The target is a DNA-binding protein from Lactococcus: MSRTGITVDNKMIDAEGISNFYSIEVSTARNKICEMKKDKRFMQGDYFRMSGRVWFPAFDEFLKIKDEEKYR

The starting antibody Fv, numbered sequentially along each chain: VH: QVQLVQSGAEVKKPGASVKVSCKAFGYTFTSHSIHWVRQAPGQGLEWVGWIRPKDGDTNYAQKFQGRVTMTRDTSISTAYMELSRLRSDDTAVYYCARRDIEWDHKAIWGQGTMVTVSS VL: DIQMTQSPSSVSASVGDRVTIACRASESVSKFLNWYQQRPGKAPQLLIYAASKLGSGVPSRFSGSGSGTDFTLTINSLQPEDFATYYCQQNLYSPVTFGGGTKLEIK

Predicted starting complex, target first:
Amino acid sequence: MSRTGITVDNKMIDAEGISNFYSIEVSTARNKICEMKKDKRFMQGDYFRMSGRVWFPAFDEFLKIKDEEKYR
Amino acid sequence: QVQLVQSGAEVKKPGASVKVSCKAFGYTFTSHSIHWVRQAPGQGLEWVGWIRPKDGDTNYAQKFQGRVTMTRDTSISTAYMELSRLRSDDTAVYYCARRDIEWDHKAIWGQGTMVTVSS
Amino acid sequence: DIQMTQSPSSVSASVGDRVTIACRASESVSKFLNWYQQRPGKAPQLLIYAASKLGSGVPSRFSGSGSGTDFTLTINSLQPEDFATYYCQQNLYSPVTFGGGTKLEIK
Repeated sequence: MSRTGITVDNKMIDAEGISNFYSIEVSTARNKICEMKKDKRFMQGDYFRMSGRVWFPAFDEFLKIKDEEKYR
Repeated sequence: QVQLVQSGAEVKKPGASVKVSCKAFGYTFTSHSIHWVRQAPGQGLEWVGWIRPKDGDTNYAQKFQGRVTMTRDTSISTAYMELSRLRSDDTAVYYCARRDIEWDHKAIWGQGTMVTVSS
Repeated sequence: DIQMTQSPSSVSASVGDRVTIACRASESVSKFLNWYQQRPGKAPQLLIYAASKLGSGVPSRFSGSGSGTDFTLTINSLQPEDFATYYCQQNLYSPVTFGGGTKLEIK
């Protein structure tokens, strides 16, 4: 799936929303949220201030960075 | 109205500690992190760290690690920053701020607390 | 840590002028870039968030642009009350970092 050229909504999003937006399994979405919580670069309390939700724009940047790291 | 109101100015000697308070009004205190930023006279802004009021989790700039402690009391919607082993170069105005990462919301800063460290 | 480089460090301009202030991040911060105005003796106040969006109550003569590493604050038709220091701030990554500031003096 591609997210190039698609602007993510300015909102908090849960794993089900991520699953629907990116067409991935809900379990995969949960795993990515968990990875983001452990990444020092994203240790900003505001990103995870609601239980089970993440700040969508920051999550999209996290996915972009992880994709770039895979090609290194 | 959303407001952050800070404790009054402090004068301290080197080696002492200071604890600055930041009381939140007009929003759910546990819904946003509180950031602390300082500014030495005539200088720019320097981030000290943040606290998440919901669970007390914190993150401090490397420069302050081991000397700063951020806490909060959710029953009175108040965050605290304590800085120990004060030096003259800790003289600054200390601000608390609710950082607005949601693109539709106004960022809110406290009025600042002057901390003067002198012999 | 993301280094934020602001230029110029100071500028002197007349009422009615157009002023442009630059901010460069050492790595991409996407659109997670704020601009603050600080008047003497006052706390900083948000002008621009998300690189280009006006803060609440901010006059339309202020605008922001950019994404990634290069950002610009523009003040069209400078007013006397715009005398202040301006700071950019990235808030994508921890630690949060600020530019060194740009002092704007009005003749």

All structures and binding outcomes here are computed predictions, with no measurements behind them.

## Round 1

Is it bad news for binding to put serine in place of heavy-chain Ile101 and proline in place of heavy-chain Glu102? Yes, predicted binding suffers, and the starting design stays. No reliable pose emerges. Plausible costs are the isoleucine's packing against target Asp46, Tyr47 and Trp55 and the glutamate's salt bridge to target Arg49.

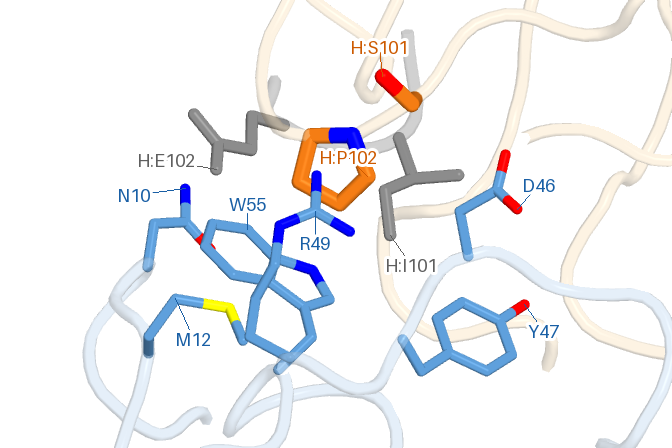
Heavy-chain Ser101 and Pro102 (orange) replace the old side chains (gray), with target Asp46, Arg49 and Trp55 in blue. Only one of the repeated predictions is pictured each time, with dashes for its possible hydrogen bonds; the text follows the consensus of the predictions, so the two can differ.

## Round 2

Is binding impaired by proline in place of heavy-chain Asp104? Not at all; predicted binding is enhanced, and the mutation is kept. Neither residue steadily touches the target, but heavy-chain Glu102 gains contacts with target Asn10, Lys11 and Met12. Proline restricts the backbone, so it may help by shaping CDR-H3.

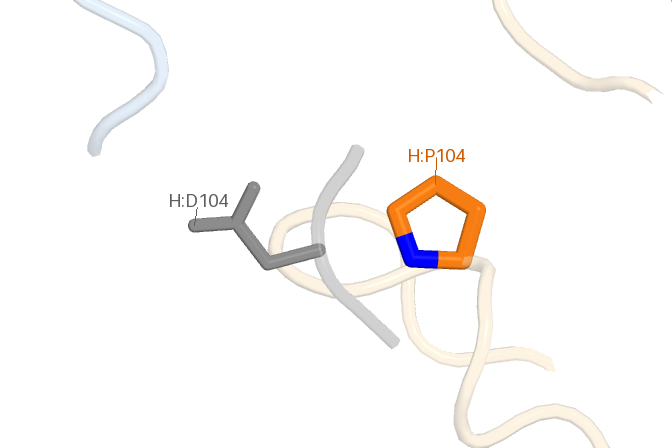
Proline in place of heavy-chain Asp104, with the old binder overlaid on the new pose.

## Round 3

Does binding survive intact with asparagine in place of heavy-chain Ile101? No, it is predicted to weaken. The new residue hydrogen-bonds to target Asn10 and Asp46 but stops packing against Asp46 and Tyr47. This partly aromatic patch may prefer a nonpolar partner.

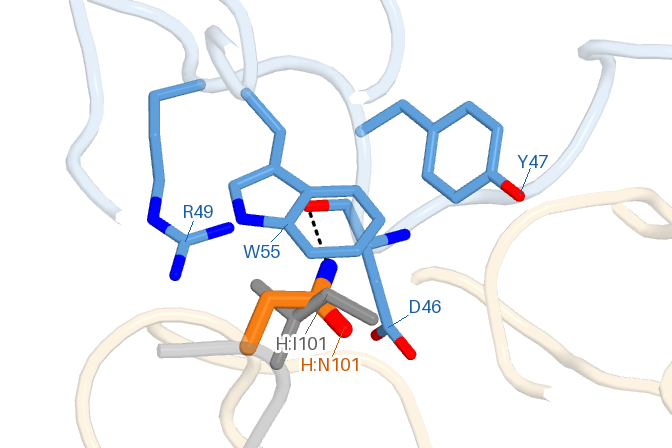
Asparagine in place of heavy-chain Ile101, with target Asp46, Tyr47 and Trp55.

## Round 4

True or false: binding changes little with valine, serine and aspartate in place of heavy-chain His35, Trp50 and Asn59, plus glycine in place of light-chain Leu92? False; predicted binding deteriorates sharply, leaving no dependable pose. The tryptophan's packing against target Gln44 and Gly45 and the leucine's against target Glu61 may be missed, but no single mutation can be blamed.

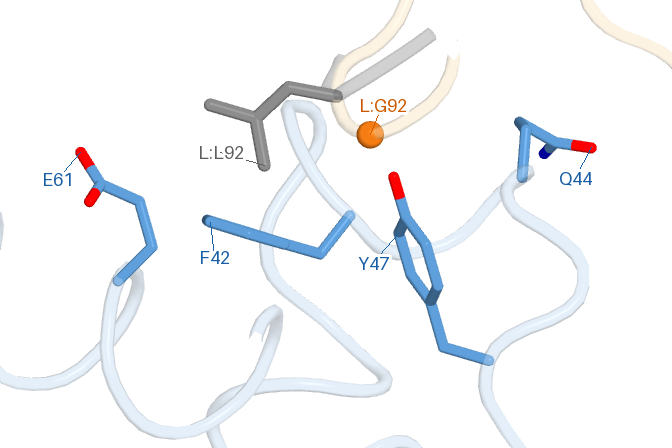
Glycine in place of light-chain Leu92, with target Tyr47 and Glu61.

## Round 5

What verdict would you give aspartate and serine in place of heavy-chain Ser31 and Arg99, plus tryptophan and phenylalanine in place of light-chain Phe32 and Tyr93? Very favourable; predicted binding rises greatly, making this the best design so far.

The larger ring of light-chain Trp32 keeps target Trp55 and Pro57 and trades Glu61 for Asn10. Light-chain Phe93 keeps target Phe42 and Ile65 and trades Arg41 for Glu61. Heavy-chain positions 31 and 99 now make no steady contact, and heavy-chain Arg52 takes over Arg99's salt bridge to target Asp46. This round alone cannot apportion the credit.

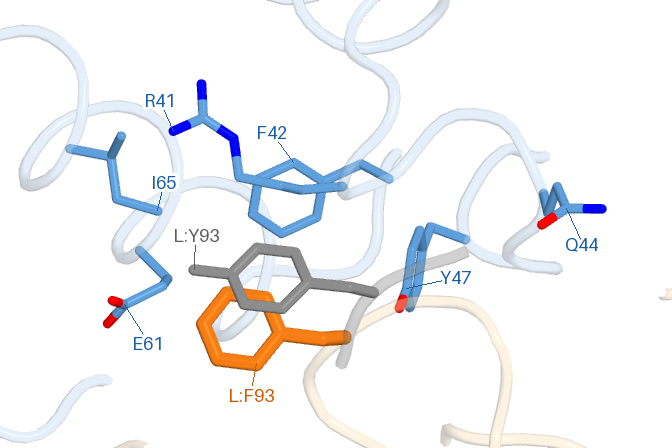
Phenylalanine in place of light-chain Tyr93, with target Phe42, Glu61 and Ile65.

## Round 6

Is tryptophan in place of heavy-chain Ile101 bad news? Yes, modelled binding suffers. Tryptophan adds packing against target Asp46 and Tyr47, but salt bridges to target Asp46 and Arg49 disappear. Its bulk may displace its neighbours.

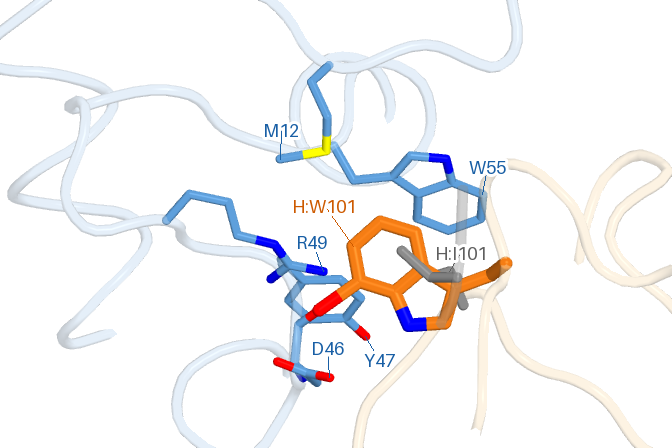
Tryptophan in place of heavy-chain Ile101, with target Asp46, Tyr47 and Trp55.

## Round 7

Is binding impaired by aspartate in place of heavy-chain Arg52, glutamates in place of heavy-chain Asp57 and Ile101, and phenylalanine in place of light-chain Trp32? Yes, severely, in the prediction. Heavy-chain position 52 loses its salt bridge to target Asp46, position 101 leaves target Trp55, and the smaller light-chain ring misses target Asn10. Added negative charge near Asp46 may also hurt.

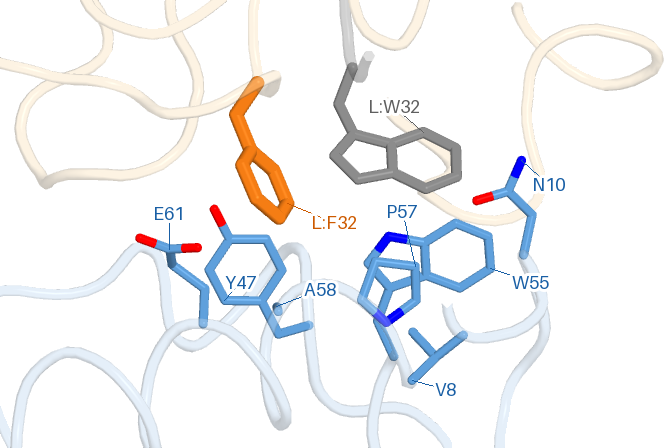
Phenylalanine in place of light-chain Trp32, with target Asn10, Trp55 and Pro57.

## Round 8

Does binding survive intact with serines in place of light-chain Trp32 and Asn91? No, computed binding weakens greatly, and the pose shifts. Light-chain Ser91 gains backbone hydrogen bonds to target Gln44 and Tyr47, which apparently cannot replace the tryptophan's packing against target Asn10, Trp55 and Pro57.

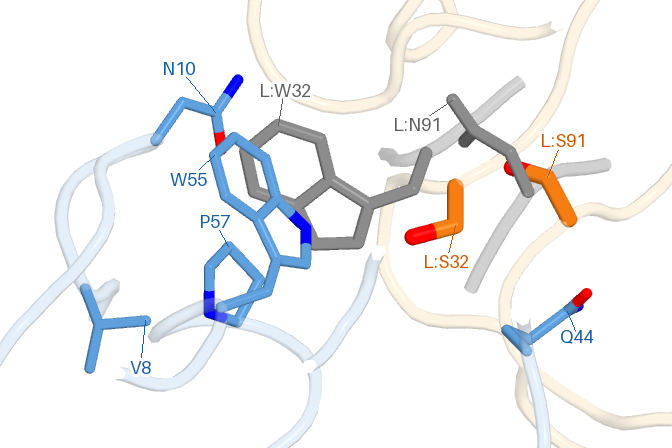
Serines in place of light-chain Trp32 and Asn91, with target Gln44, Trp55 and Pro57.

## Round 9

True or false: phenylalanine alone in place of light-chain Trp32 changes binding very little? False; predicted binding deteriorates sharply. The ring keeps target Pro57 but exchanges Asn10 and Trp55 for Tyr47 and Ala58 as the pose shifts. This isolates one mutation from round 5 and suggests that tryptophan's broad ring anchors the arrangement.

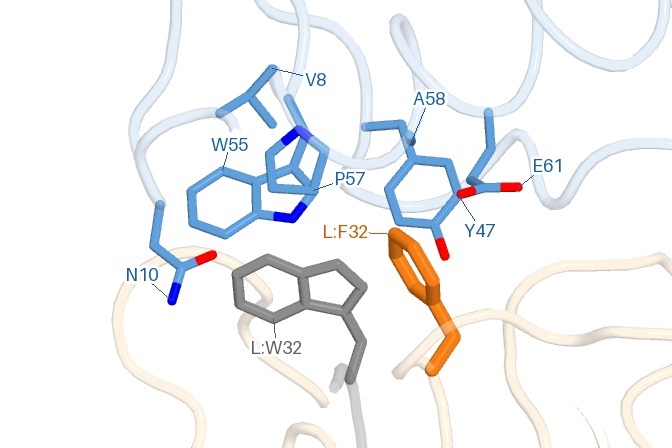
Phenylalanine in place of light-chain Trp32, with target Tyr47, Trp55 and Pro57.

## Round 10

What verdict would you give asparagine, glutamine and glycine in place of heavy-chain Ser33, Lys54 and Ile101, plus aspartate in place of light-chain Ser94? Very unfavourable; predicted binding drops steeply. The pose moves, glycine has no side chain to cover target Trp55, and aspartate loses the serine's contacts with target Phe42 and Tyr47. Any of these could contribute.

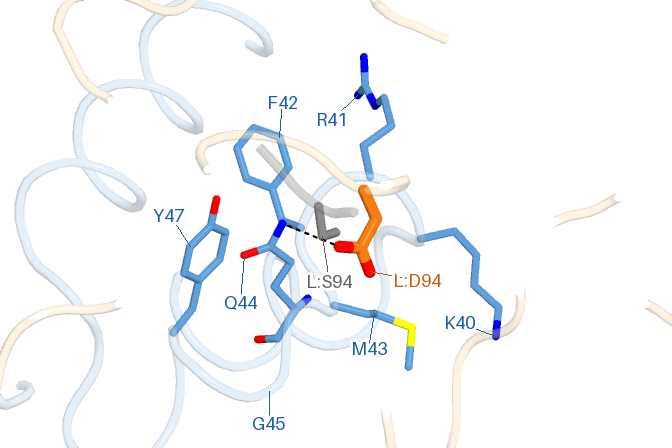
Aspartate in place of light-chain Ser94, with target Arg41, Phe42 and Gln44.

## Round 11

Is glutamine in place of light-chain Ser94 bad news? Yes, predicted binding suffers badly. Serine hydrogen-bonds to the backbone of target Arg41, Phe42 and Gln44, whereas glutamine holds only target Tyr47. The longer side chain probably cannot tuck into this loop.

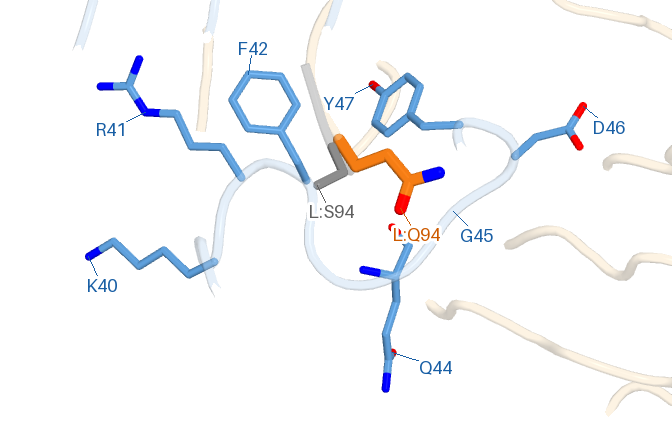
Glutamine in place of light-chain Ser94, with target Arg41, Gln44 and Tyr47.

## Round 12

Is binding impaired by asparagine in place of light-chain Ser94? Yes, modelled binding is greatly impaired. Asparagine bonds to the backbone of target Lys40 and Met43 but gives up Phe42 and Gln44. Polarity alone seems insufficient without serine's compact geometry.

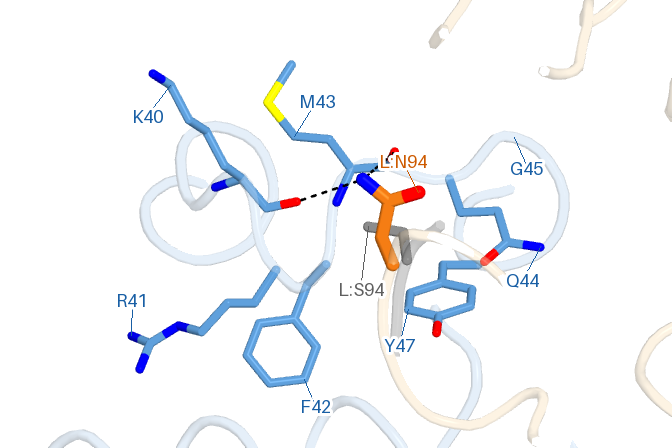
Asparagine in place of light-chain Ser94, with target Lys40, Arg41 and Met43.

## Round 13

Does binding survive intact with asparagine in place of heavy-chain Trp50 and tyrosine in place of light-chain Phe93? No, it is expected to weaken. Tyrosine adds a hydrogen bond to target Glu61, but the tryptophan's contacts with target Gln44 and Gly45 vanish, and light-chain Ser94 loses part of its grip. The losses apparently outweigh the gain.

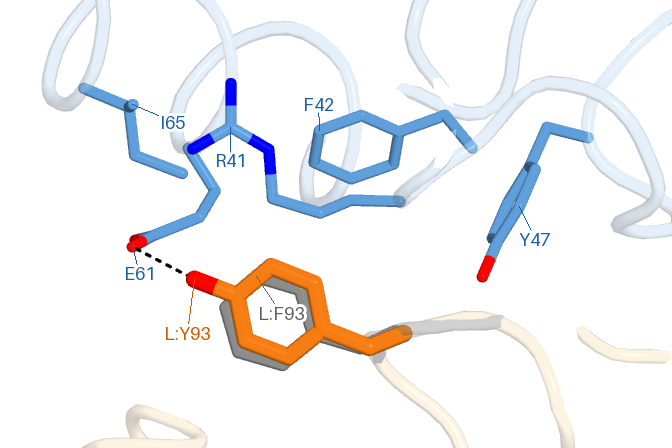
Tyrosine in place of light-chain Phe93, with target Phe42, Glu61 and Ile65.

## Round 14

True or false: binding changes little with asparagine in place of heavy-chain Arg52 and aspartate in place of light-chain Ser94? False; predicted binding deteriorates greatly, with no trustworthy pose. Asparagine cannot form a salt bridge to target Asp46, and aspartate's charged side chain cannot donate hydrogen bonds as serine's does. Either could matter.

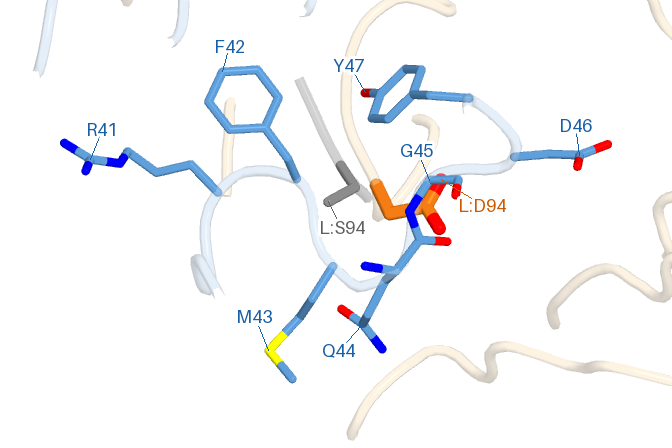
Aspartate in place of light-chain Ser94, overlaid on the earlier pose, with target Arg41, Phe42 and Gln44.

## Round 15

What verdict would you give tyrosine and leucine in place of heavy-chain Ser33 and Ile101? Favourable; predicted binding goes up, and both are kept. Tyrosine lies against target Asp46 and Arg49 and hydrogen-bonds to the Phe48 backbone. Leucine retains target Trp55 and adds Asn10, Asp46 and Tyr47. Heavy-chain His35 now hydrogen-bonds to target Asp46, while heavy-chain Arg52 loses its salt bridge, so that bridge appears dispensable. Neither mutation can be credited alone.

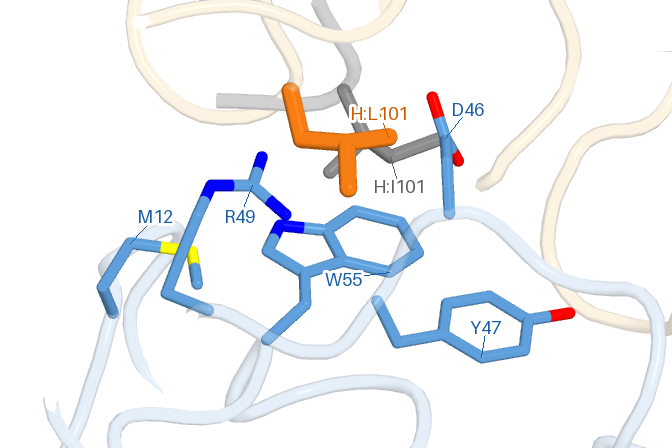
Leucine in place of heavy-chain Ile101, with target Asp46, Tyr47 and Trp55.

## Round 16

Is it bad news to put histidine in place of heavy-chain Tyr33, plus tryptophan, tyrosine and valine in place of light-chain Asn91, Ser94 and Pro95? Yes, computed binding suffers heavily. Histidine misses target Phe48 and Arg49, and light-chain Tyr94 loses most of serine's hydrogen bonds, again suggesting little room there.

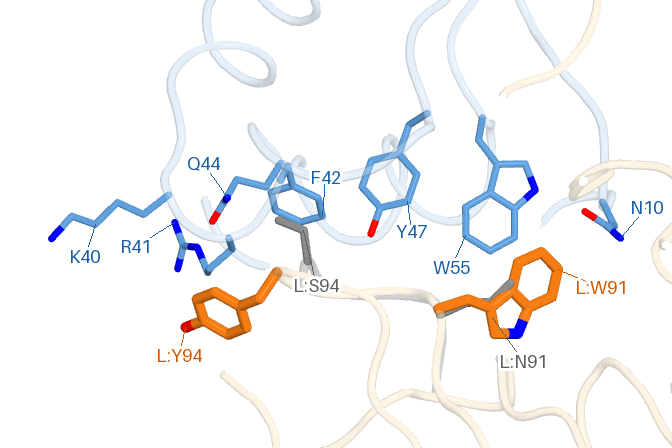
Tryptophan and tyrosine in place of light-chain Asn91 and Ser94, with target Arg41, Tyr47 and Trp55.

## Round 17

Is binding impaired by tyrosine in place of heavy-chain His35, histidines in place of heavy-chain Leu101 and Glu102, and valine in place of light-chain Ser94? Yes, predicted binding is severely impaired. Each replaced residue both packs against and hydrogen-bonds to the target in the best design so far, but without a credible new pose the cause remains uncertain.

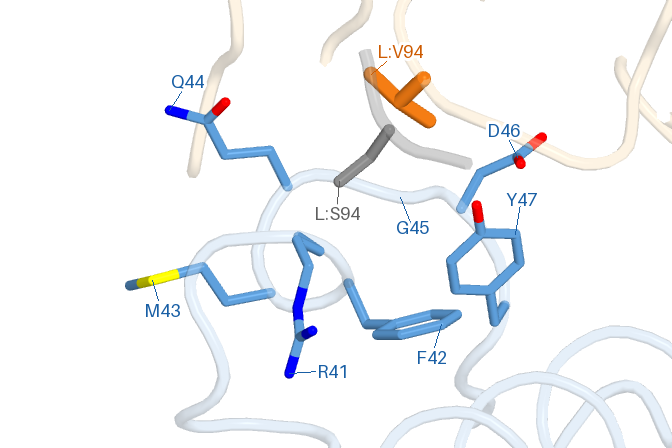
Valine in place of light-chain Ser94, with target Arg41, Phe42 and Gln44.

## Round 18

Does binding survive intact with alanine and asparagine in place of heavy-chain Tyr33 and Pro104, plus phenylalanine and proline in place of light-chain Trp32 and Val96? No, modelled binding weakens greatly, and the pose shifts. Alanine loses target Phe48 and Arg49, while phenylalanine loses target Thr7, Asn10 and Trp55. Removing the heavy-chain proline may also loosen CDR-H3.

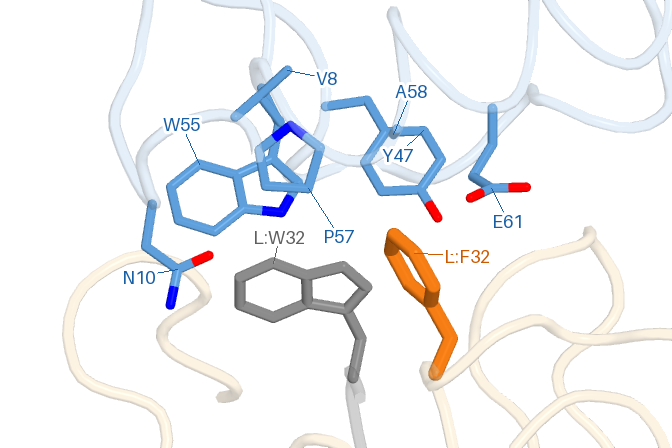
Phenylalanine in place of light-chain Trp32, with target Asn10, Trp55 and Pro57.

## What the target wants

The best design overall comes from round 15 and is predicted to bind far better than the start: VH: QVQLVQSGAEVKKPGASVKVSCKAFGYTFTDHYIHWVRQAPGQGLEWVGWIRPKDGDTNYAQKFQGRVTMTRDTSISTAYMELSRLRSDDTAVYYCARSDLEWPHKAIWGQGTMVTVSS VL: DIQMTQSPSSVSASVGDRVTIACRASESVSKWLNWYQQRPGKAPQLLIYAASKLGSGVPSRFSGSGSGTDFTLTINSLQPEDFATYYCQQNLFSPVTFGGGTKLEIK

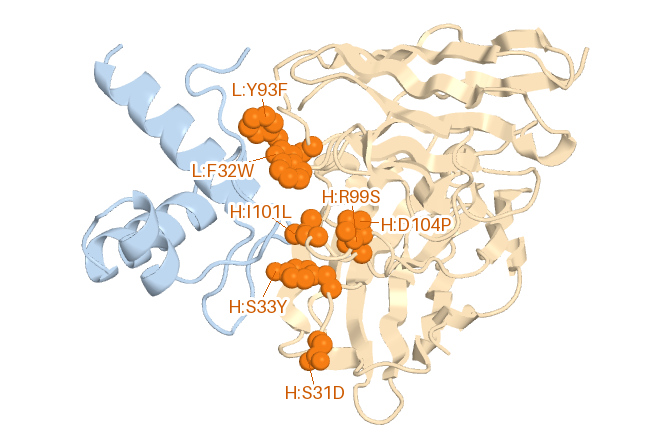
The final complex, with the target pale blue, the binder pale orange and the mutated side chains as orange spheres.

Its interface is modelled with confidence, and it carries heavy-chain Asp31, Tyr33, Ser99, Leu101 and Pro104 with light-chain Trp32 and Phe93.

The predictions most clearly favour two light-chain features: a broad tryptophan at 32 against target Asn10, Trp55 and Pro57, and a small serine at 94 bonding to the target backbone from Arg41 to Gln44. Light-chain Phe93 adds a nonpolar ring against target Phe42 and Ile65.

In the heavy chain, they favour a medium aliphatic residue at 101 beside target Trp55, and proline at 104. Heavy-chain Tyr33, His35 and Trp50 combine ring packing with hydrogen bonds along the target loop from Gln44 to Arg49, though none is tested alone.

The predictions argue against shrinking light-chain Trp32, enlarging light-chain Ser94, or making heavy-chain position 101 polar or bulky, even when the replacement offers new hydrogen bonds.